Redesigning an antibody Fv against a DUF982 domain-containing protein

The target, a DUF982 domain-containing protein from the Rhizobium/Agrobacterium group: MSVVVTTSASWRAPVLIRIGFGSSEAVRSPSEALDYLVERWPREVGDHHKIALHKCLVATTGAIPVEVAREAFISAAIEAYVLA
The starting design, an antibody Fv with heavy (HC) and light (LC) variable domains: VH: QVQLVQSGAEVKKPGASVKVSCKASGYTHRYYFIHWVRQAPGQGLEWMGETFTVTGGTTYNEKFKGKATMTRDTSTSTAYMELSSLRSEDTAVYYCTILDLAGDFKFYWGQGTLVTVSS VL: DIVMTQTPLSLSVTPGQPASISCRSSQSFDEHLDFILLEWYLQKPGQSPKLLIYKASNRDSGVPDRFSGSGSGTDFTLKISRVEAEDVGVYYCFQLIHNPPTFGQGTKLEIK

Computed backbone of the complex, before any changes:
């Protein structure tokens, strides 16, 4: 019996964030979270930002459950005042 | 396994500047923070700042803003720290260290670079 | 800034006896998810600092098992179960939990 690993396993529920004054955006996976953490995050790097980068990176390799990365991403979003 | 090799010792006069290099080898990905730490003679360790290798974004210890400029060159896997307007109290060993975000989340250290500022 | 206070600042130990070094933070390190970004270093005379313990309790590769780290909240401890002559040097704790990262002031260990 084969187990199909879907690309970058998604979170059971997305995380809603708002960067700037636009609409909220749904983040659905560690891979998507990395794009925000690297390219779109508020400039000041904090403790939770580094932890979220780490957890999302290792989640994309399958080394940890994706929901652990989701928890870390939420903490980084709270720290950065972007959680919607 | 990431390894860091720093440029050699420097002797400078007050008012000059110096640029210390830190070449990394053994990168397996892009996700690193490079930190700089100084140790004045007979004293403890002091964090100076960090650069995220993906973006080049840099955070300085407030004490060293205006004194230190930290940059990196991704094509050569080399980080730089430039110290300007050197004074005798800038005499120290300067270490680069690297944090691997995809690994064990621990630091690896360069061998240190002695910068001596003498009149 | 978070101040990391080490005690004692120096200690002399008879070879074979245990040693304990304390590192106390000025703020609580309520856990960041599942690990504490607290490290211990040994700097032997004339050498660069060497990592002993990372994430408060994990020994780095090649570090003898007589070294152990523990703690949470504001109080962290490095223990050496049996001090050897090669353990002489200055020990530093280091936090990467809140910017700016900070080191303790150091603990000099000497052989009695």
């Amino acid at each position: 019996m084969s187990v199909v690993v879907t690309t970058s396993a998604s979170w059971r529920a997305p995380v809603l964030i708002r960067i700037g004054f636009g609409s909220s955006e749904a983040v659905r996976s560690p891979s998507e979270a990395l794009d925000y953490l690297v390219e779109r995050w508020p400039r000041e790097v904090g403790d939770h930002h580094k932890i979220a980068l780490h957890k999302c990176l290792v989640a994309t390799t399958g080394a940890i459950p994706v929901e652990v990365a989701r928890e870390a991403f939420i903490s980084a979003a709270i720290e950065a005042y972007v959680l919607a | 396994q990431v390894q860091l090799v720093q440029s050699g010792a420097e002797v400078k006069k007050p008012g000059a500047s110096v640029k210390v290099s830190c070449k990394a080898s053994g990168y397996t990905h892009r996700y690193y923070f490079i930190h700089w730490v100084r140790q004045a003679p007979g004293q403890g360790l002091e964090w100076m700042g960090e650069t995220f290798t993906v973006t080049g974004g840099t955070t300085y210890n407030e004490k060293f803003k205006g004194k230190a400029t930290m940059t990196r060159d991704t094509s050569t896997s080399t980080a730089y720290m430039e110290l300007s307007s050197l004074r005798s109290e800038d005499t120290a060993v300067y270490y680069c260290t690297i944090l691997d975000l995809a690994g064990d989340f621990k630091f690896y250290w360069g061998q240190g670079t002695l910068v001596t500022v003498s009149s | 800034d978070i101040v990391m206070t080490q005690t004692p600042l120096s200690l002399s130990v008879t070879p074979g006896q245990p040693a304990s070094i304390s590192c106390r933070s000025s703020q609580s390190f309520d856990e960041h998810l599942d690990f504490i970004l607290l490290e211990w270093y040994l700097q032997k005379p004339g050498q660069s600092p060497k990592l002993l313990i990372y994430k408060a309790s994990n020994r780095d590769s090649g570090v003898p098992d007589r070294f152990s780290g523990s703690g949470s909240g504001t109080d962290f401890t490095l223990k050496i179960s049996r001090v050897e002559a090669e353990d002489v040097g200055v020990y530093y704790c280091f936090q990467l939990i809140h910017n700016p990262p900070t080191f303790g002031q150091g603990t000099k260990l000497e052989i009695k």

Residues were numbered sequentially along each chain. The site combined helical residues, from Leu37 to Glu39 and from Asp47 to Thr61, with a loop containing Trp41, Pro42, Arg43 and Val45. It was a mixed surface: Ile51, Leu53, Leu57 and Val58 offered nonpolar area, while Lys50, Lys55 and Arg43 carried positive charge. Structures and outcomes alike were computed, and no measurement has confirmed the direction of any change in binding.

In the starting model, HC Tyr31 lay against target Leu57, HC Phe33 against Val45 and Lys50, and HC Phe52 against Leu53. HC Val54 covered Val38, and HC Glu50 formed a salt bridge with Lys50. In CDR-H3, HC Leu101 packed on Leu53 and its backbone hydrogen-bonded to His54, while HC Phe105 covered Lys50 and His54. On the light chain, Leu33, Phe35 and Leu37 all met Ile51, with Phe35 also reaching His54 and Lys55. LC Asp34 paired with Lys55, LC His98 made a backbone hydrogen bond to Asp47, and LC Asn99 hydrogen-bonded to the backbone of Val45. This was the first parent sequence.

Trial 1 combined HC F33L and L101I with LC L33Q and F35W. The old residues were the four nonpolar contacts just described, in CDR-H1, CDR-H3 and CDR-L1. The set was computed to be strongly unfavorable, and the parent sequence was kept. The variant had no reliable predicted placement, so its new contacts are unknown. One possible reason is that glutamine set a polar group where leucine had met target Ile51, but the four replacements cannot be separated.

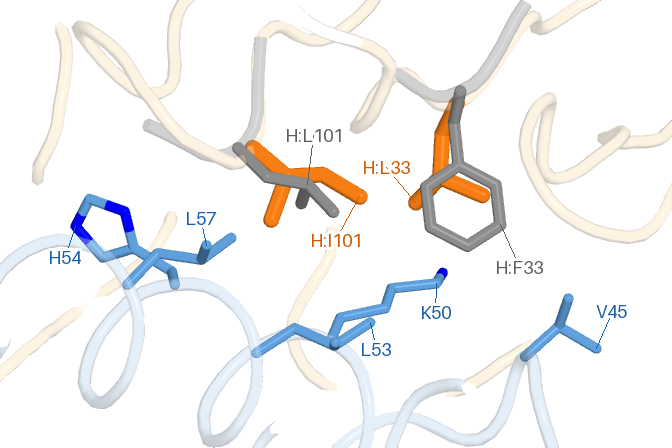
Close-up of HC L101I and F33L, with the old side chains gray, the new ones orange, and target Val45, Lys50, Leu53, His54 and Leu57 blue. Dashes in these pictures mark polar contacts in a single prediction; the text goes by what most predictions agree on, which may be fewer bonds.

Trial 2 brought together HC E50W and V54M in CDR-H2, LC L33Y in CDR-L1 and LC I97H in CDR-L3. HC Glu50 had held its salt bridge with target Lys50, HC Val54 had covered Val38, LC Leu33 had met Ile51, and LC Ile97 had only grazed Asp47. The combination was expected to reduce affinity greatly, so the parent sequence stood. Again the model could not place the variant with confidence. Tryptophan cannot replace glutamate's negative charge opposite Lys50, which may have contributed.

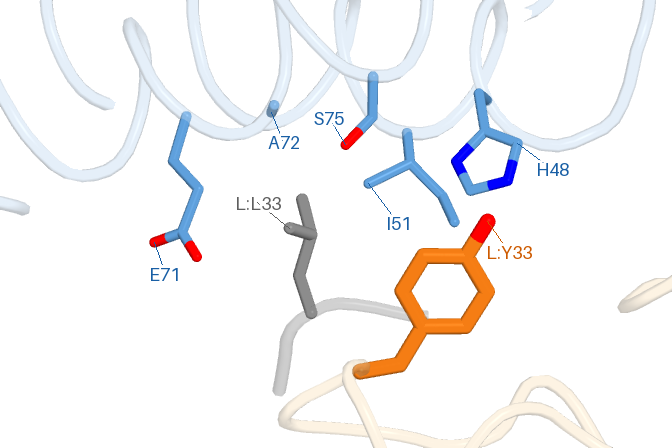
Close-up of LC L33Y, laid onto the earlier design's pose, with target His48, Ile51, Glu71, Ala72 and Ser75.

Trial 3 tested HC G57F and A102L with LC H32F and P101Y. Three of the old residues had no steady contact with the target, and HC Ala102 only brushed Leu57 and Val58. The set was computed to be favorable and became the new parent sequence. HC Phe57 now packed on target Arg43, HC Leu102 on Leu57, and LC Phe32 on His48 and Ile51, while LC Tyr101 hydrogen-bonded to Lys50. Some older contacts went: HC Phe33 left Val45, HC Val54 left Val38, and LC Leu33 left Ile51. The likely gain was extra side-chain surface at positions that had been little used, though no single replacement can be credited.

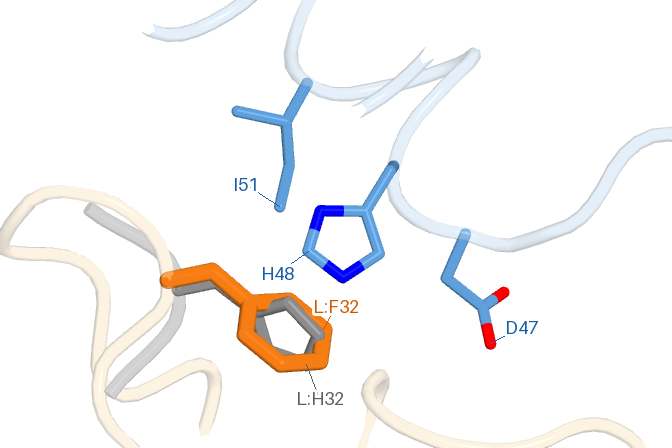
Close-up of LC H32F with target Asp47, His48 and Ile51.

Trial 4 made one replacement, HC F33Y in CDR-H1. The phenylalanine had been packing on target Lys50. The change was expected to enhance affinity, and it was carried forward in the parent sequence. HC Tyr33 kept the contact with Lys50, and HC Val54 regained its contact with Val38. Tyrosine retains the aromatic ring and adds a hydroxyl, which may suit the edge of a charged site, although no new hydrogen bond was predicted.

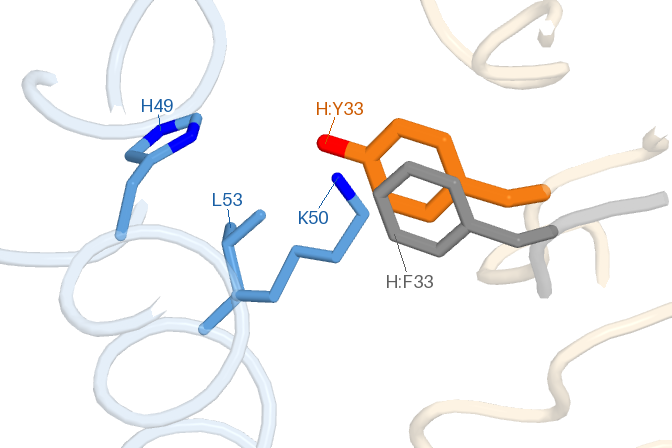
Close-up of HC F33Y with target His49, Lys50 and Leu53.

Trial 5 joined HC T55D, F57W and L99D with LC P101's successor changed by Y101E. HC Thr55 had grazed target Val38, HC Phe57 had packed on Arg43, HC Leu99 had packed on Lys50, and LC Tyr101 had hydrogen-bonded to Lys50. The outcome was computed to be strongly unfavorable, leaving the parent sequence unchanged. Yet the new acids formed salt bridges: HC Asp55 with Arg43, and both HC Asp99 and LC Glu101 with Lys50. HC Trp57 still packed on Arg43. The pose shifted, and HC Phe105 lost Ile51. Perhaps the added charge cost more than those salt bridges returned, but the contacts alone do not settle it.

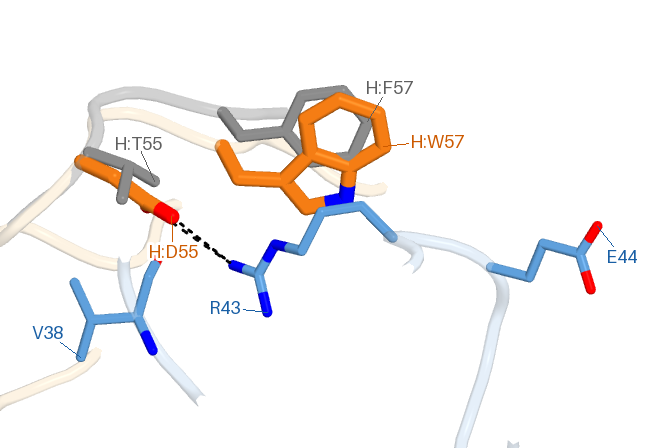
Close-up of HC F57W and T55D with target Val38, Arg43 and Glu44.

Trial 6 put HC Y33T, L102T and F105Y together with LC L96A. HC Tyr33 had packed on target Lys50, HC Leu102 on Leu57, and HC Phe105 on Lys50, Ile51 and His54; LC Leu96 had made only slight contact with Asp47. The set was expected to reduce affinity severely and was not adopted. Its placement was too uncertain to read contacts from. The two threonines offered less nonpolar surface than the residues they replaced, a plausible part of the loss.

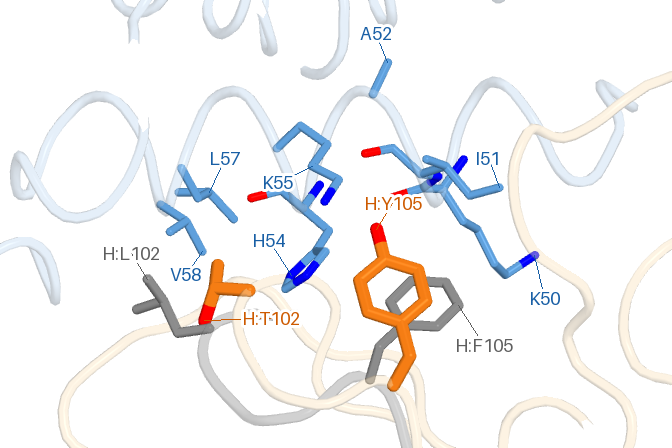
Close-up of HC F105Y and L102T, laid onto the earlier design's pose, with target Lys50, Ile51, Ala52, His54, Lys55, Leu57 and Val58.

Trial 7 carried HC T59Y, L102H and G103H alongside LC F35V. HC Thr59 had lightly touched target Glu44, HC Leu102 had packed on Leu57, HC Gly103 had come near His54, and LC Phe35 had covered Ile51, His54 and Lys55. This was computed to be unfavorable, plainly but less severely than the sets above, and the parent sequence remained. HC His102 still met Leu57, HC Tyr59 found no steady partner, and HC His103 added little. LC Val35 kept only a slight touch on Lys55. That shrinkage from phenylalanine to valine probably hurt, though its share cannot be isolated.

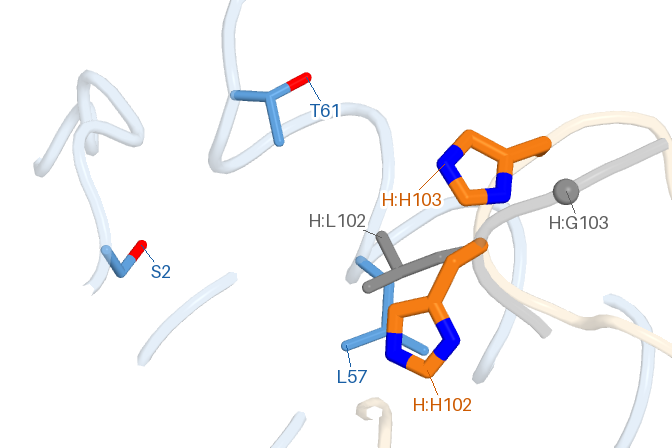
Close-up of HC L102H and G103H with target Ser2, Leu57 and Thr61.

Trial 8 paired HC T55N in CDR-H2 with LC D60Y in CDR-L2. HC Thr55 had barely reached target Val38, and LC Asp60 had no steady contact. The pair was expected to enhance affinity and became the parent sequence. HC Asn55 packed on Val38, and its side chain hydrogen-bonded to that residue's backbone. LC Tyr60 still made no steady contact. HC Leu102 also gained Val58, and LC His98 both hydrogen-bonded to and packed on Asp47, while HC Phe105 lost Ile51. The asparagine's polar amide offers the clearer explanation, but the pair was not separated.

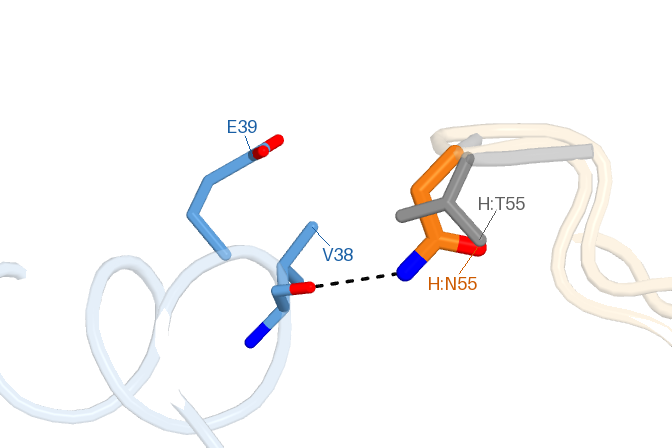
Close-up of HC T55N with target Val38 and Glu39.

Trial 9 combined HC D104E in CDR-H3 with LC L33A in CDR-L1. HC Asp104 had only skimmed target His54, whereas LC Leu33 had packed on His48 and Ile51. The result was computed to be neutral, so the parent sequence was retained. HC Glu104 behaved much like the aspartate, and LC Ala33 lost steady contact. LC Glu31, however, gained a hydrogen bond to His48 and packed against it, which may have offset the missing leucine.

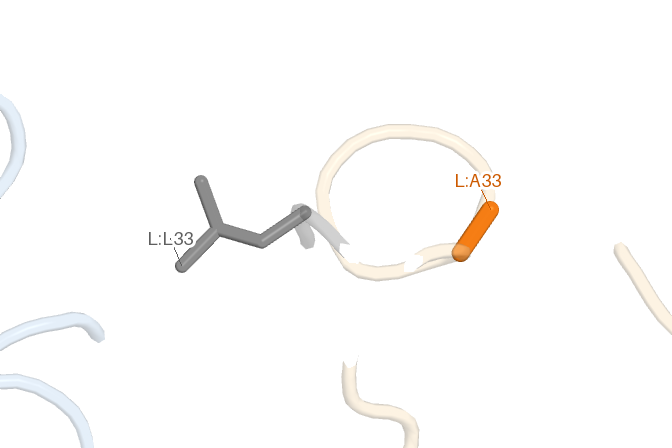
Close-up of LC L33A, with the old binder laid onto the new pose and no target residue close enough to be drawn.

Trial 10 placed HC H29F in CDR-H1 with LC F32H in CDR-L1. HC His29 had lightly touched target Ser2, and LC Phe32 had packed on His48. The pair was expected to reduce affinity greatly, and the parent sequence was kept. HC Phe29 did gain Leu57, and HC Tyr33 gained Leu53. Against that, LC His32 lost steady contact and HC Leu101 no longer packed on His54. Losing the phenylalanine's nonpolar ring on the light chain may have mattered, but the pair leaves this open.

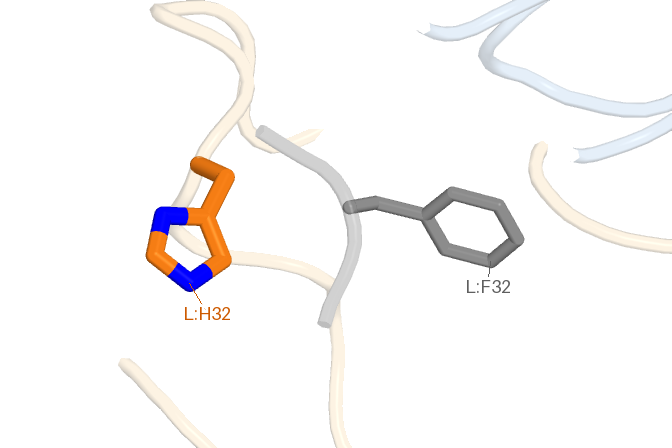
Close-up of LC F32H, with the old binder laid onto the new pose and no target residue close enough to be drawn.

Trial 11 changed HC H29P, L101G, L102I and F105L. HC His29 made slight contact with target Ser2; HC Leu101 packed on Leu53 and His54, with a backbone hydrogen bond to His54; HC Leu102 covered Leu57 and Val58; and HC Phe105 lay on Lys50 and His54. The set was computed to be strongly unfavorable and was left behind. No dependable binding arrangement emerged. Glycine removed the whole side chain of HC Leu101, a likely contributor among four changes.

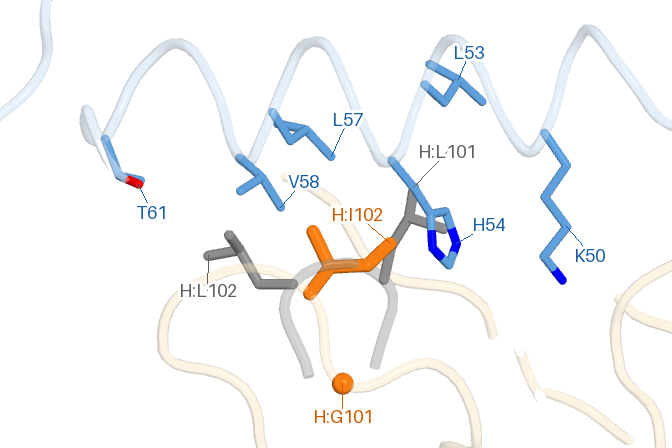
Close-up of HC L102I and L101G with target Lys50, Leu53, His54, Leu57, Val58 and Thr61.

Trial 12 grouped HC F52I and D104N with LC I97M and N99Y. HC Phe52 had packed on target Val38 and Leu53; HC Asp104 had skimmed His54, and both light-chain residues had lightly touched Asp47. The group was expected to reduce affinity, a plain loss, and the parent sequence stayed in place. LC Tyr99 packed on Gly46 and Asp47 and made a backbone hydrogen bond to Asp47, while HC Asn104 and LC Met97 changed little. HC Ile52 was left with slight touches on His49 and Leu53. Replacing the broad aromatic ring at HC 52 may have outweighed the new light-chain contacts.

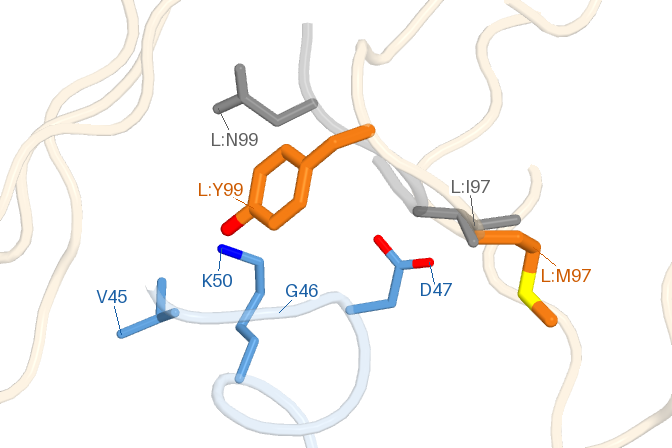
Close-up of LC N99Y and I97M with target Val45, Gly46, Asp47 and Lys50.

Trial 13 introduced HC Y33S, E50Y, N55Y and D104S. HC Tyr33 had packed on target Lys50, HC Glu50 had formed a salt bridge with the same lysine, HC Asn55 had bonded to the Val38 backbone and packed on Val38, and HC Asp104 had lightly met His54. The set was computed to be strongly unfavorable, so the parent sequence was unchanged. Its pose could not be trusted. Loss of glutamate's charge opposite Lys50 is one plausible factor.

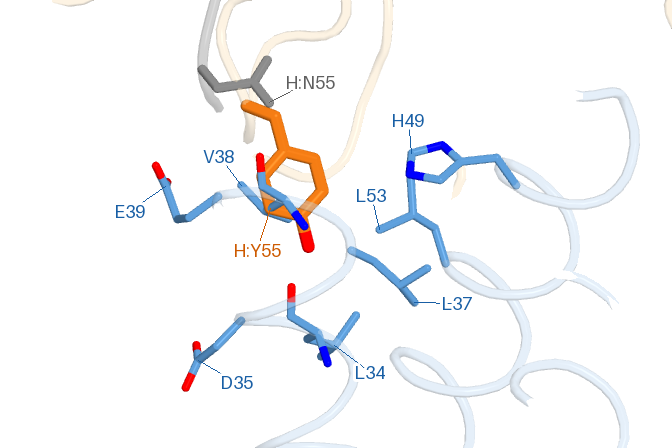
Close-up of HC N55Y, laid onto the earlier design's pose, with target Leu34, Asp35, Leu37, Val38, Glu39, His49 and Leu53.

Trial 14 was the single replacement HC L101Y in CDR-H3. The leucine had packed on target Leu53 and His54, with its backbone hydrogen-bonded to His54. The change alone was expected to reduce affinity greatly, and leucine was retained in the parent sequence. No confident arrangement was available to show what tyrosine touched. Its larger, more polar side chain probably fitted less well where leucine had met Leu53.

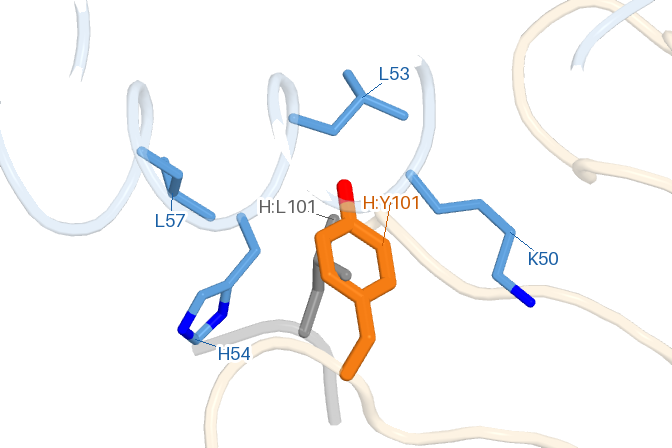
Close-up of HC L101Y with target Lys50, Leu53, His54 and Leu57.

Trial 15 assembled HC R30A, Y31S, Y33W and L99M. HC Arg30 had touched target Ser2 slightly, HC Tyr31 had packed on Leu57, and HC Tyr33 and Leu99 had both packed on Lys50. The combination was computed to be strongly unfavorable and did not replace the parent sequence. The model offered no firm view of the new interface. Serine could not supply the aromatic surface that HC Tyr31 had placed on Leu57, though the blame cannot be assigned to it alone.

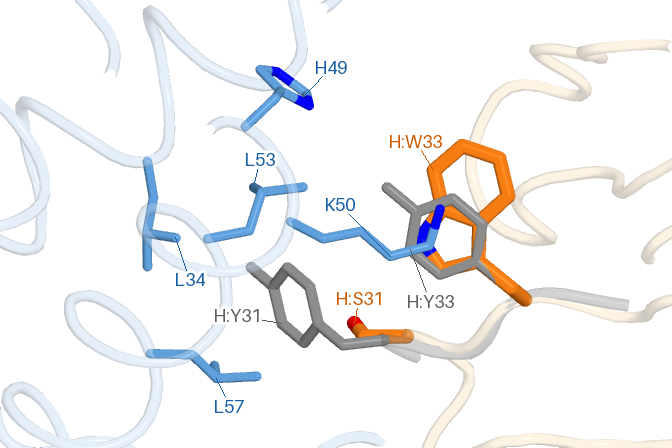
Close-up of HC Y33W and Y31S, laid onto the earlier design's pose, with target Leu34, His49, Lys50, Leu53 and Leu57.

Trial 16 made HC N55D on its own. The asparagine's side chain had hydrogen-bonded to the backbone of target Val38 and packed on that residue. The replacement was expected to reduce affinity severely, and asparagine stayed in the parent sequence. HC Asp55 formed a salt bridge with Arg43 but lost both contacts with Val38. HC Leu101 also lost its packing on His54, and LC His98 its contacts with Asp47. Here a neutral polar side chain seemed to suit the site better than a negative charge, even with an arginine nearby.

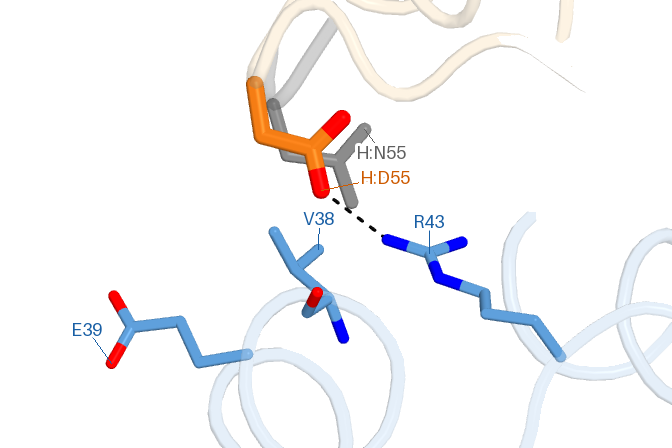
Close-up of HC N55D with target Val38, Glu39 and Arg43.

Trial 17 combined HC D104L and F105R with LC L33P and I97T. HC Asp104 had barely met target His54, HC Phe105 had packed on Lys50 and His54, LC Leu33 had packed on His48 and Ile51, and LC Ile97 had touched Asp47 slightly. The set was computed to be favorable and became the parent sequence. HC Leu104 now packed on His54, while HC Arg105 and LC Pro33 had no steady contact and LC Thr97 still only brushed Asp47. The pose shifted, and HC Phe57 added Trp41, Pro42 and Val45 to its contacts; HC Phe52 and Asn55 stopped packing on Val38. Greater nonpolar contact around HC Phe57 and Leu104 may explain the gain, without identifying which replacement drove it.

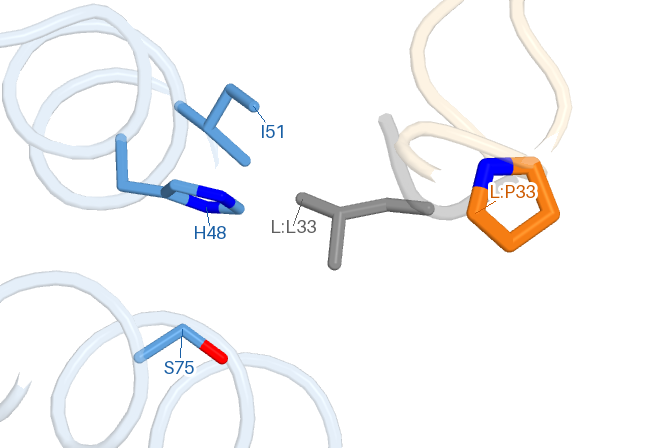
Close-up of LC L33P with target His48, Ile51 and Ser75.

That last parent sequence was the overall best, and was predicted to be far better than the starting design: VH: QVQLVQSGAEVKKPGASVKVSCKASGYTHRYYYIHWVRQAPGQGLEWMGETFTVNGFTTYNEKFKGKATMTRDTSTSTAYMELSSLRSEDTAVYYCTILDLLGLRKFYWGQGTLVTVSS VL: DIVMTQTPLSLSVTPGQPASISCRSSQSFDEFPDFILLEWYLQKPGQSPKLLIYKASNRYSGVPDRFSGSGSGTDFTLKISRVEAEDVGVYYCFQLTHNPYTFGQGTKLEIK

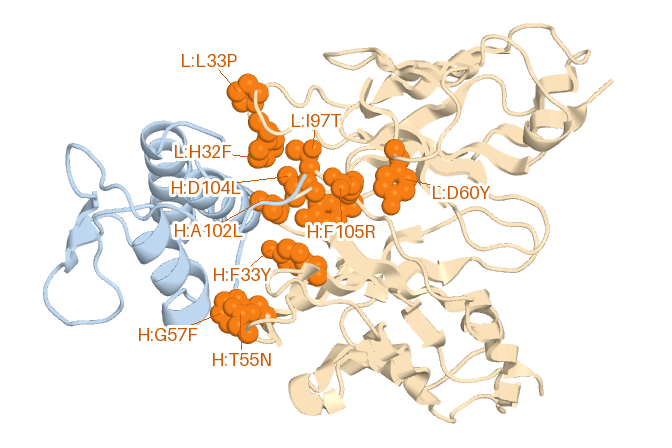
The whole final complex, with the target pale blue, the binder pale orange, and the side chains that differ from the start as orange spheres.

What, then, did this target want from a binder? The predictions favored a nonpolar heavy-chain center: Leu101 over target Leu53, His54 and Leu57, Leu102 over Leu57 and Val58, and Phe52 over Leu53. Leucine at HC 101 had the firmest support, because tyrosine failed there alone. Around Lys50, they favored HC Glu50 for charge pairing, with HC Tyr33 and Leu99 packing alongside; only the step from phenylalanine to tyrosine at HC 33 was tested singly.

At HC 55 they favored asparagine, able to bond to the Val38 backbone, and the single change to aspartate argued against a negative charge there. HC Phe57 suited the patch formed by Trp41, Pro42, Arg43 and Val45. On the light chain, Phe32 and Phe35 were favored as aromatic cover for the helix around Ile51, while His98 and Asn99 served Asp47, and Tyr101 lay on Lys50. Evidence for most of these preferences came from grouped replacements, so it remains tentative.

LC 33 appeared more tolerant: alanine came in a neutral pair and proline in a favorable set. The predictions advised against trimming the large nonpolar contacts, and against assuming that a new salt bridge will repay what it displaces.